# Endonuclease I and a Three-Helix Minibinder: Questions at the Interface

A tyrosine on a surface loop of Endonuclease I offers a binder a flat aromatic ring in a neighborhood rich in lysine. The target sequence locates it.

Target: MIRFRSKSEEIVCDFLKESGIPIRYEESKVDYVWKEYKTYTPDFLLPNGIILEVKGRFVLEDRKKHLFIQEQKKDLDIRFVFDNPNSKLYKNGKMTYAKWCEKHDIPWTSYHNIPLEWLI

The tyrosine is Y90, in the loop L89 to M95, which also holds K91, N92, G93 and K94. Beside it lie helix residues L60, R63, K64, L67, F68 and E71, and farther along W100, K103 and H104. The site is therefore mostly positive, with greasy patches between the charges.

The binder is a minibinder of 69 residues. Its helix 1 runs along the loop and K103 and reaches F68; helix 2 meets W34, E36 and K64; helix 3 faces L60, R63, Y90 and N92.

Starting binder: VDTYEIADNMVDDFVTTMMFSVDRSPELGPEEKKRLINVFTDKDVDEMIGVVAKGLKKIFKKKGIKVDN

Backbone model:
């Protein structure tokens, strides 16, 4: 016996049966694609095209976001400016924000030490 | 040998590789991809580092490798 999700489905089934139609209720699956598009808003866009991204805390969500951006938007020049680049990512780890950036080929500095060559 | 430093690097590699492998998978739908890419919190990653480091420490000590942590 078929268990319908609603009274309306039961009524439609009865109509189909009375019309001589074979009943195939919820017996197939159809895959479809739903893409989620995200927007990145740079903190500062310099006239030379360099993006400065200022970070106090550098959480996993931020790091994943920027790895996807780096992979998909290779023409963007994003550089991090940290409050404290020597902060550790994790209590059990030794990797700092700076070391993580170096590992992933992302230029970084502290907010005290923005290189003048980044501005020209 | 600092097993926490090794573990930290290995877990970062694992999380990064898993994220891209899930994203590139032809077999996963978009909702499955989103769920798996976001499965780990910062707390989970910190815990994984600890587990891997402790496992490495055990193996290295058994094999006569000096552990500095």
């Amino acid at each position: 016996m078929i268990r319908f999700r609603s009274k309306s489905e039961e009524i439609v089934c009865d109509f189909l049966k009375e019309s001589g139609i074979p009943i195939r209720y919820e017996e197939s699956k159809v895959d479809y694609v739903w893409k989620e598009y995200k927007t990145y808003t740079p903190d500062f866009l310099l006239p030379n095209g360099i993006i400065l991204e200022v970070k106090g805390r550098f959480v996993l969500e931020d790091r994943k976001k920027h790895l996807f951006i780096q992979e998909q938007k290779k023409d963007l020049d994003i550089r991090f400016v940290f409050d404290n680049p020597n902060s550790k990512l994790y209590k059990n780890g030794k990797m700092t924000y700076a070391k993580w950036c170096e590992k992933h080929d992302i230029p970084w500095t502290s907010y005290h030490n923005i290189p003048l060559e980044w501005l020209i | 040998v600092d097993t926490y430093e090794i573990a930290d690097n290995m877990v970062d590699d694992f999380v990064t590789t898993m994220m891209f492998s899930v994203d590139r998978s032809p077999e996963l739908g978009p909702e499955e991809k989103k769920r798996l890419i976001n499965v780990f919190t910062d707390k989970d990653v910190d815990e994984m580092i600890g587990v891997v480091a402790k496992g490495l420490k055990k193996i290295f000590k058994k094999k006569g490798i000096k552990v500095d942590n």

No design described here has been made or tested: the structures are models, and every outcome is a computed prediction. A variant predicted to bind better becomes the best design so far; otherwise that design stays as it is.

## Trial 1: Y4N + N9D

Both substitutions are in the binder's helix 1. Y4 packs against the target's N92. N9 hydrogen-bonds to K103 through both its backbone and its side chain.

True or false: relative to the starting design, Y4N + N9D is predicted to favor binding to the target.

Result: True; binding is predicted to improve, and both substitutions are carried forward. N4 trades packing for a side-chain hydrogen bond to the backbone of N92. D9 keeps the backbone hydrogen bond to K103 and adds a salt bridge. A negative charge facing a lysine probably helps, though the two effects are not separated.

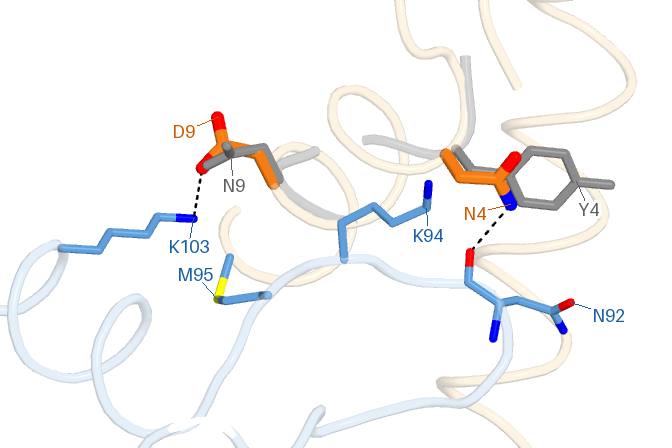
Y4N and N9D in close-up, with the old side chains in gray, the new ones in orange and the target's N92, K94, M95 and K103 in blue. Dashes in these pictures mark polar contacts in a single prediction; some don't hold up in repeat predictions, and the text doesn't count them.

## Trial 2: D9P + F20V

D9, now in the best design so far, holds K103 by a salt bridge and a backbone hydrogen bond. F20, farther along helix 1, packs on the target's L67, F68 and E71.

Is the D9P + F20V variant predicted to bind the target less well than the best design so far?

Result: Yes, far less well. The model does not place this variant reliably, so there are no new contacts to read. Proline has no charge to pair with K103, and valine is smaller than phenylalanine; either loss may contribute.

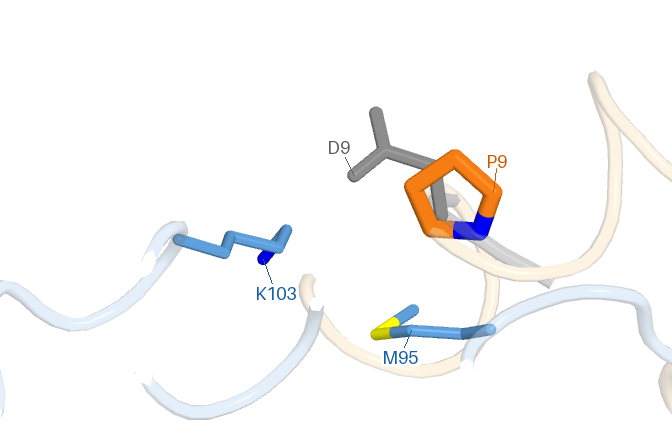
D9P in close-up, with the target's M95 and K103.

## Trial 3: D8S

D8, in helix 1, packs on the target's G93 and M95, and its side chain hydrogen-bonds to the backbone of K94 and M95.

Would D8S be a predicted gain or loss for binding to the target?

Result: A loss. S8 keeps a hydrogen bond to the backbone of K94, but the one to M95 and the packing on G93 and M95 disappear. Serine is smaller and uncharged, which probably leaves this stretch of loop less well held.

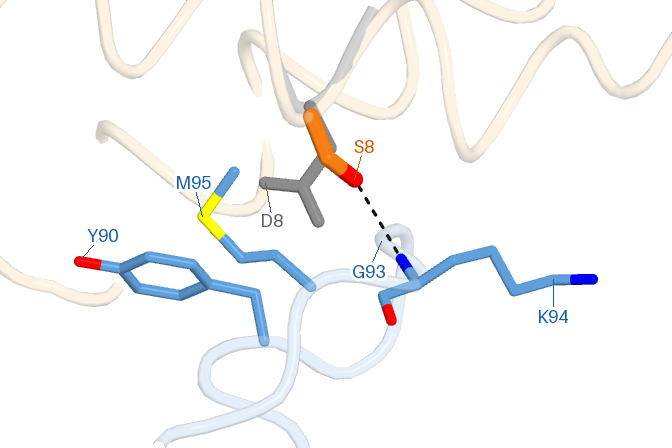
D8S in close-up, with the target's Y90, G93, K94 and M95.

## Trial 4: D13H + F20I + P30N + D42F

In helix 1, D13 forms a salt bridge with K103 and F20 packs on L67, F68 and E71. In helix 2, P30 packs on W34. In helix 3, D42 packs on V59, L60 and Y90, pairs with R63, and hydrogen-bonds to Y90 and to the backbone of L60.

True or false: relative to the best design so far, this four-part variant is predicted to favor binding.

Result: False; it is predicted to disfavor binding strongly. No dependable pose emerges, and the blame cannot be divided among four substitutions. One likely factor is that phenylalanine cannot replace the negative charge D42 offers R63.

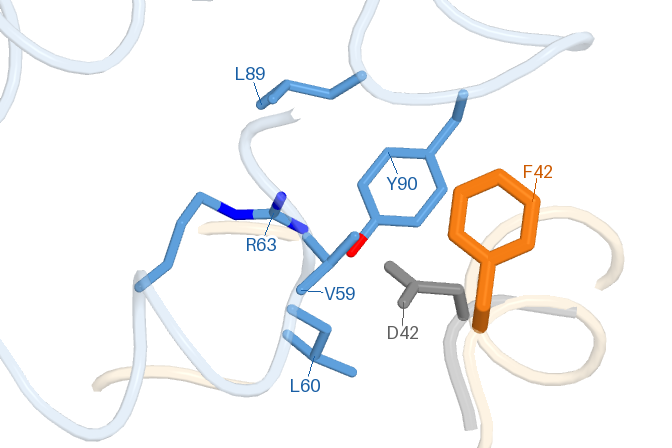
D42F in close-up, with the target's V59, L60, R63, L89 and Y90.

## Trial 5: E5Q + K34A + D42S + I49F

E5, in helix 1, packs on K94. K34, in helix 2, forms a salt bridge with the target's E36. In helix 3, D42 pairs with R63 and contacts V59, L60 and Y90, while I49 packs on Y90 and N92.

Is this variant predicted to bind the target less well than the best design so far?

Result: Yes, much less well. The new contacts cannot be read, because the modelled pose is unreliable. Three of the four substitutions remove a charge, so the salt bridges to E36 and R63 can no longer form. That may matter, but the trial does not isolate it.

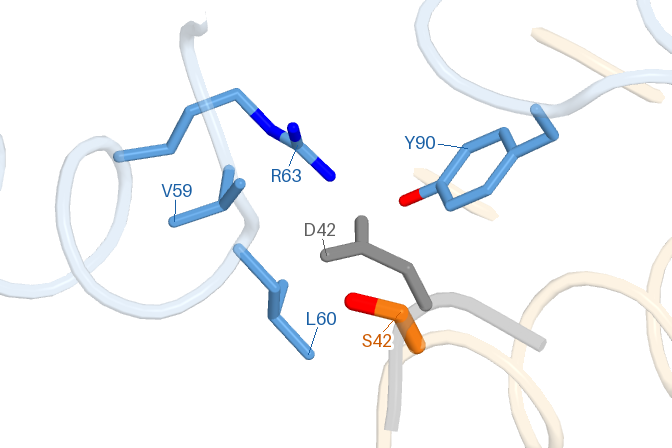
D42S in close-up, with the target's V59, L60, R63 and Y90.

## Trial 6: D9E

D9 is again the residue in question, with its salt bridge and backbone hydrogen bond to K103. Glutamate carries the same charge on a longer side chain.

Would D9E be a predicted gain or loss for binding to the target?

Result: Neither one; binding is predicted to be about the same, and D9 stays. E9 keeps both interactions with K103 and also packs on M95 and K103. The retained negative charge probably explains why the change is tolerated; the extra packing brings no predicted benefit.

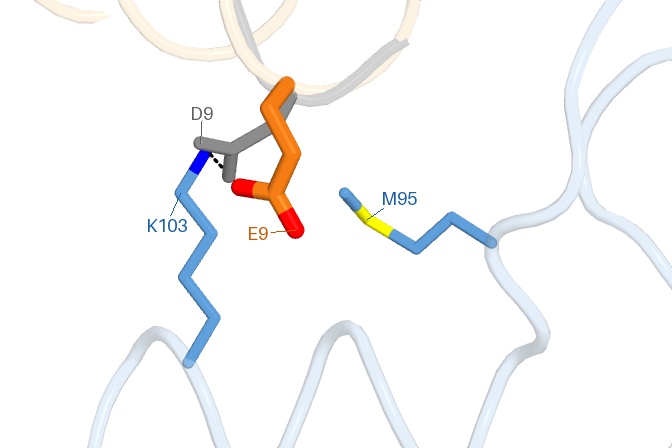
D9E in close-up, with the target's M95 and K103.

## Trial 7: D46R

D46, in helix 3, packs on Y90, K91 and N92. Its side chain hydrogen-bonds to N92 and to the backbone of K91 and N92, and its own backbone also bonds to N92.

True or false: relative to the best design so far, D46R is predicted to favor binding to the target.

Result: False; it is predicted to disfavor binding. The variant's pose is too uncertain to show what R46 touches. Arginine puts a positive charge where D46 had met K91, so repulsion is a plausible cause.

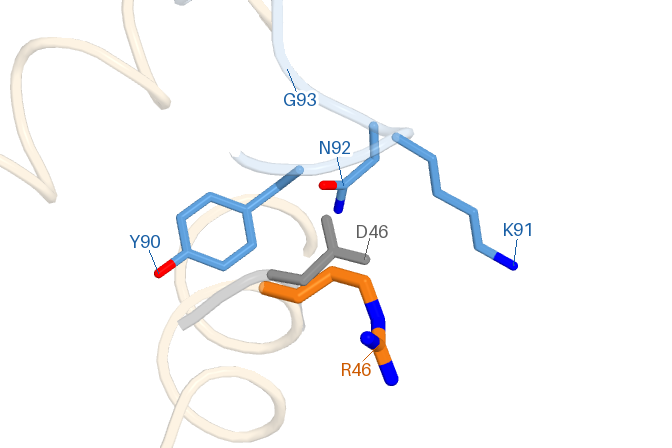
D46R in close-up, with the target's Y90, K91, N92 and G93.

## Trial 8: P30N

P30, at helix 2, packs on the target's W34. Asparagine is polar where proline is not.

Is the P30N variant predicted to bind the target less well than the best design so far?

Result: No, about equally well, and P30 is kept. N30 still packs on W34 and gains a side-chain hydrogen bond to that residue's backbone. The contacts alone do not explain why this addition brings no predicted gain.

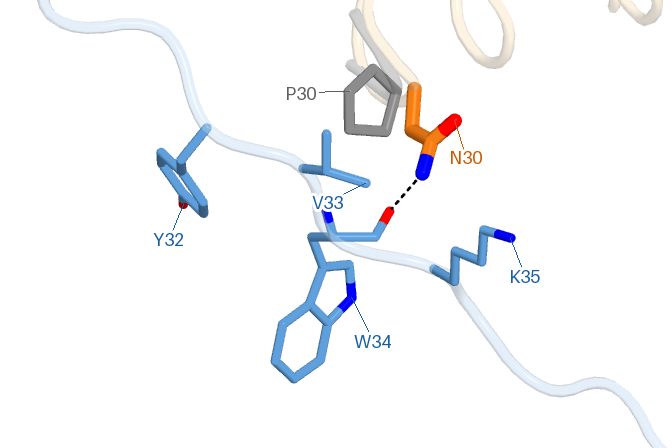
P30N in close-up, with the target's Y32, V33, W34 and K35.

## Trial 9: F40N

F40 lies in the loop before helix 3 and makes only slight contact with the target's L60.

Would F40N be a predicted gain or loss for binding to the target?

Result: A gain, and N40 is carried forward. N40 has light contact with L60 and K64, while nearby D42 stops packing on V59. These small shifts do not clearly explain the improvement. A polar side chain may simply suit a position with so little contact better than a large greasy one.

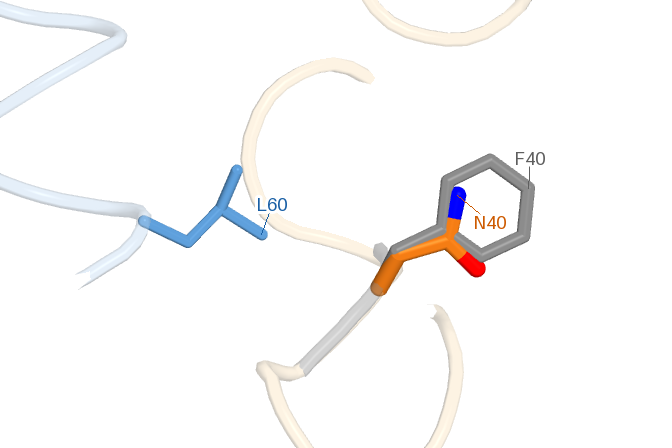
F40N in close-up, with the target's L60.

## Trial 10: D13M + D46Q

D13, in helix 1, forms a salt bridge with K103. D46, in helix 3, has its packing on Y90, K91 and N92 and its hydrogen bonds to K91 and N92.

True or false: relative to the best design so far, D13M + D46Q is predicted to favor binding.

Result: False; a large loss is predicted. The model gives no trustworthy view of either new side chain. Both substitutions remove a negative charge close to a target lysine, which probably hurts, but their shares are unknown.

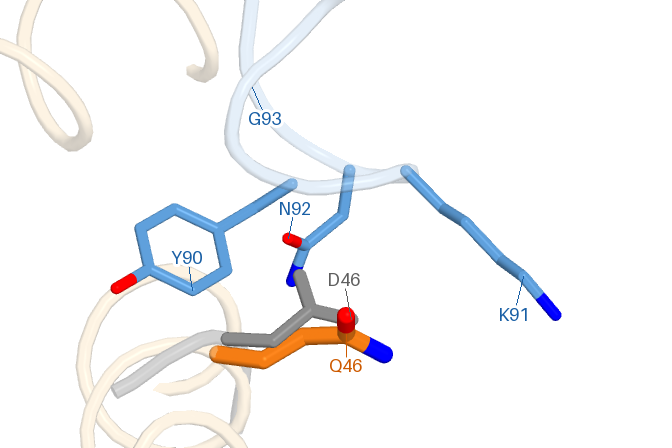
D46Q in close-up, with the target's Y90, K91, N92 and G93.

## Trial 11: D9R + F20Q + D46S + E47Q

D9 pairs with K103, F20 packs on L67, F68 and E71, and D46 holds Y90, K91 and N92. E47, beside D46 in helix 3, has only light contact with N92.

Is this variant predicted to bind the target less well than the best design so far?

Result: Yes, far less well. Its pose cannot be trusted, so the new contacts remain unknown. R9 would bring a positive charge toward K103, a likely problem, though any of the four substitutions could share the cost.

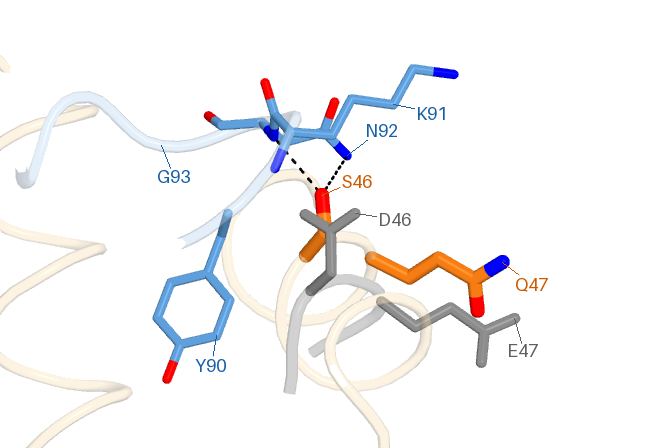
D46S and E47Q in close-up, with the target's Y90, K91, N92 and G93.

## Trial 12: T16F + D42E

T16, in helix 1, makes slight contact with L67 and H104. D42, in helix 3, packs on L60 and Y90, pairs with R63, and hydrogen-bonds to Y90 and the backbone of L60.

Would T16F + D42E be a predicted gain or loss for binding to the target?

Result: A gain, and both substitutions are carried forward. F16 packs on L60, R63, K64, L67 and W100. E42 keeps the salt bridge to R63, the packing on L60 and the bond to its backbone; it gains packing on V59 but loses its contacts with Y90. Elsewhere, M19 stops packing on L67, and D23 comes close to E71, which has the same charge. Keeping a negative charge opposite R63 probably makes D42E acceptable, but the gain cannot be assigned to either substitution.

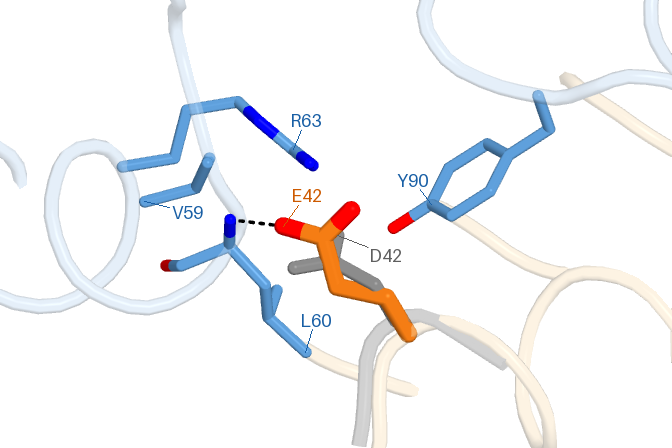
D42E in close-up, with the target's V59, L60, R63 and Y90.

## Trial 13: E5A + V45I + D46N + G50S

E5, in helix 1, packs on K94. In helix 3, V45 packs on Y90, D46 holds Y90, K91 and N92, and G50 lightly touches N92.

True or false: relative to the best design so far, this variant is predicted to favor binding.

Result: False; it is predicted to disfavor binding. Yet many contacts survive. A5 still packs on K94, I45 reaches L60 as well as Y90, and S50 packs on N92. N46 keeps its hydrogen bonds but not its packing on K91. E42 regains packing on Y90, and D23 is no longer crowded by E71. The loss of two negative charges near lysines may outweigh these additions, though the four effects are not separated.

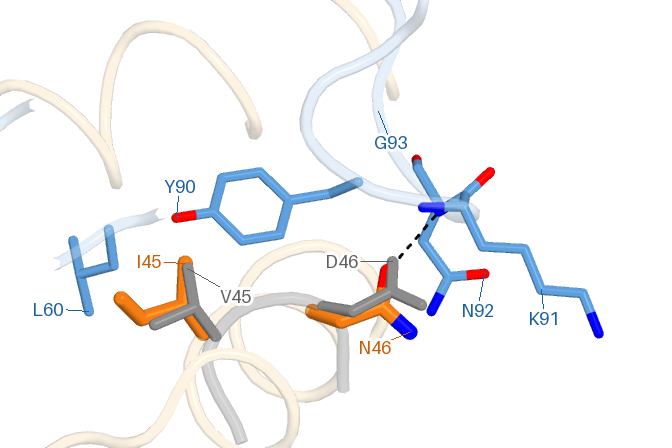
V45I and D46N in close-up, with the target's L60, Y90, K91, N92 and G93.

## Trial 14: D2Y

D2, in the loop leading into helix 1, forms a salt bridge with the target's K94.

Is the D2Y variant predicted to bind the target less well than the best design so far?

Result: Yes, far less well. No reliable pose shows where Y2 would settle. Tyrosine is neutral at ordinary pH and cannot replace the salt bridge to K94, a probable part of this large predicted loss.

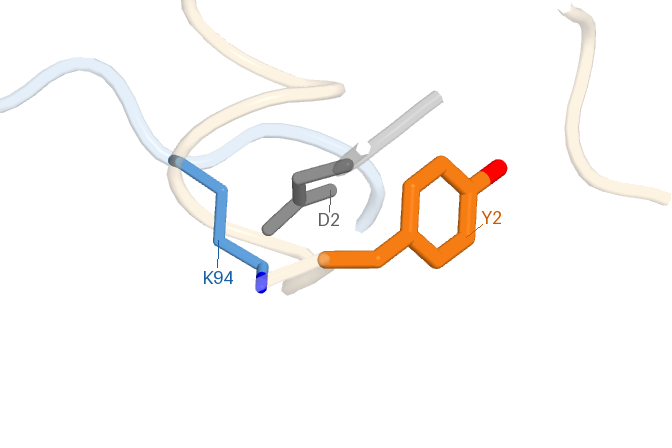
D2Y laid onto the earlier design's pose, with the target's K94.

## Trial 15: D46N + G50Y

D46 makes its usual contacts with Y90, K91 and N92. G50, one turn along helix 3, makes slight contact with N92.

Would D46N + G50Y be a predicted gain or loss for binding to the target?

Result: A loss, and a large one. The modelled pose is too uncertain to reveal new contacts. Tyrosine is far bulkier than glycine and may not fit so near N92, but D46N changes at the same time.

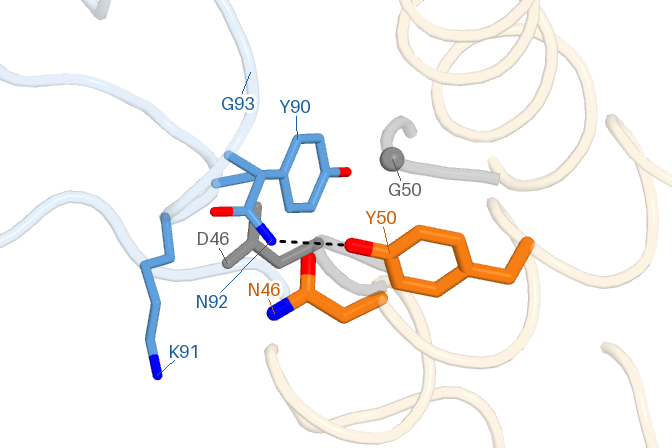
D46N and G50Y in close-up, with the target's Y90, K91, N92 and G93.

## Trial 16: F16T + M18H + V45F + E47Q

F16, in helix 1, packs on L60, R63, K64, L67 and W100, while nearby M18 has no lasting contact with the target. In helix 3, V45 packs on Y90 and E47 lightly touches N92.

True or false: relative to the best design so far, this variant is predicted to favor binding.

Result: True; binding is predicted to improve, and all four substitutions are carried forward. T16 returns to slight contact with L67 and H104, H18 still has no lasting contact, and Q47 touches N92 as lightly as before. F45 packs on L60 and Y90. M19 regains L67, I37 adds K64, and E42 exchanges V59 for Y90; D23 also moves out of E71's reach. The larger aromatic side chain at 45 may help, but the trial does not isolate it.

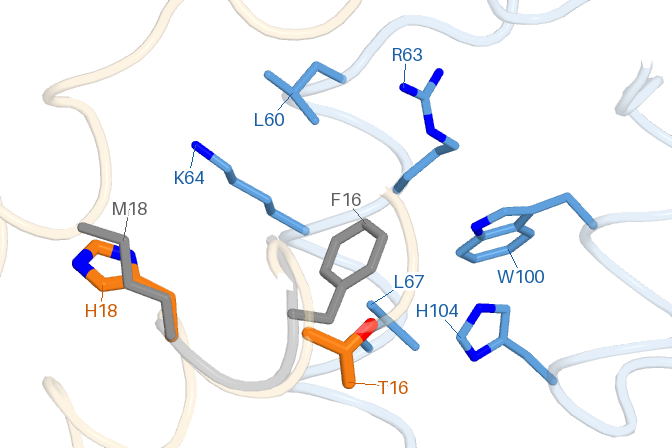
F16T and M18H in close-up, with the target's L60, R63, K64, L67, W100 and H104.

## The best design overall

The variant from trial 16 is the best overall, with a large predicted improvement over the starting design. It differs from the start by Y4N, N9D, M18H, F40N, D42E, V45F and E47Q; position 16 is threonine again.

Final binder: VDTNEIADDMVDDFVTTHMFSVDRSPELGPEEKKRLINVNTEKDFDQMIGVVAKGLKKIFKKKGIKVDN

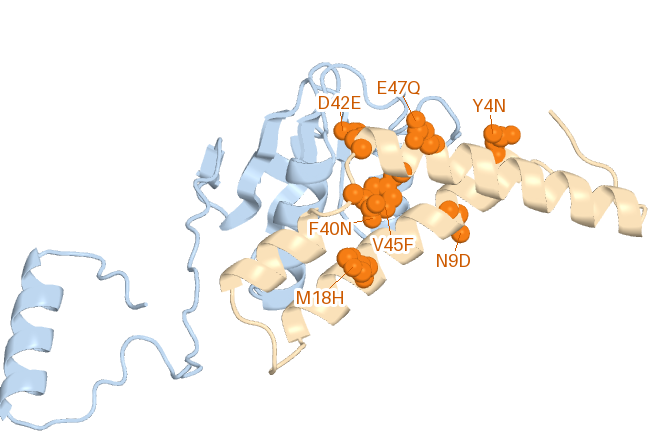
The whole final complex, with the target in pale blue, the binder in pale orange and the side chains that differ from the start as orange spheres.

## What this target wants from a binder

The predictions favor negative side chains facing the target's positive ones. D2 meets K94, D9, D12 and D13 meet K103, and E42 meets R63. The evidence is clearest at position 2, where D2Y alone is predicted to be very costly, and at position 9, where aspartate and glutamate do equally well. At 13 and 42, neutral replacements appear only in losing groups, so their individual costs are uncertain.

Around the Y90 loop, D8 and D46 are best kept as aspartate. D8S and D46R each lose on their own; glutamine, serine and asparagine at 46 fail only alongside other changes. Position 50 is best left as glycine, with the same caution.

The greasy patches call for greasy side chains: M19 and F20 at L67 and F68, I37 at F68, and I49 at Y90. Every replacement of F20 sits in a losing group. At 45, phenylalanine belongs to a winning group and isoleucine to a losing one, so an aromatic there is promising but unproven.

Some positions are forgiving or unsettled. P30 and N30 are predicted to be equivalent, asparagine is favored over phenylalanine at 40, and position 16 changes both ways within winning groups. The main things to avoid are positive charge near K91 or K103, lost negative charge near the lysines, and bulk beside N92.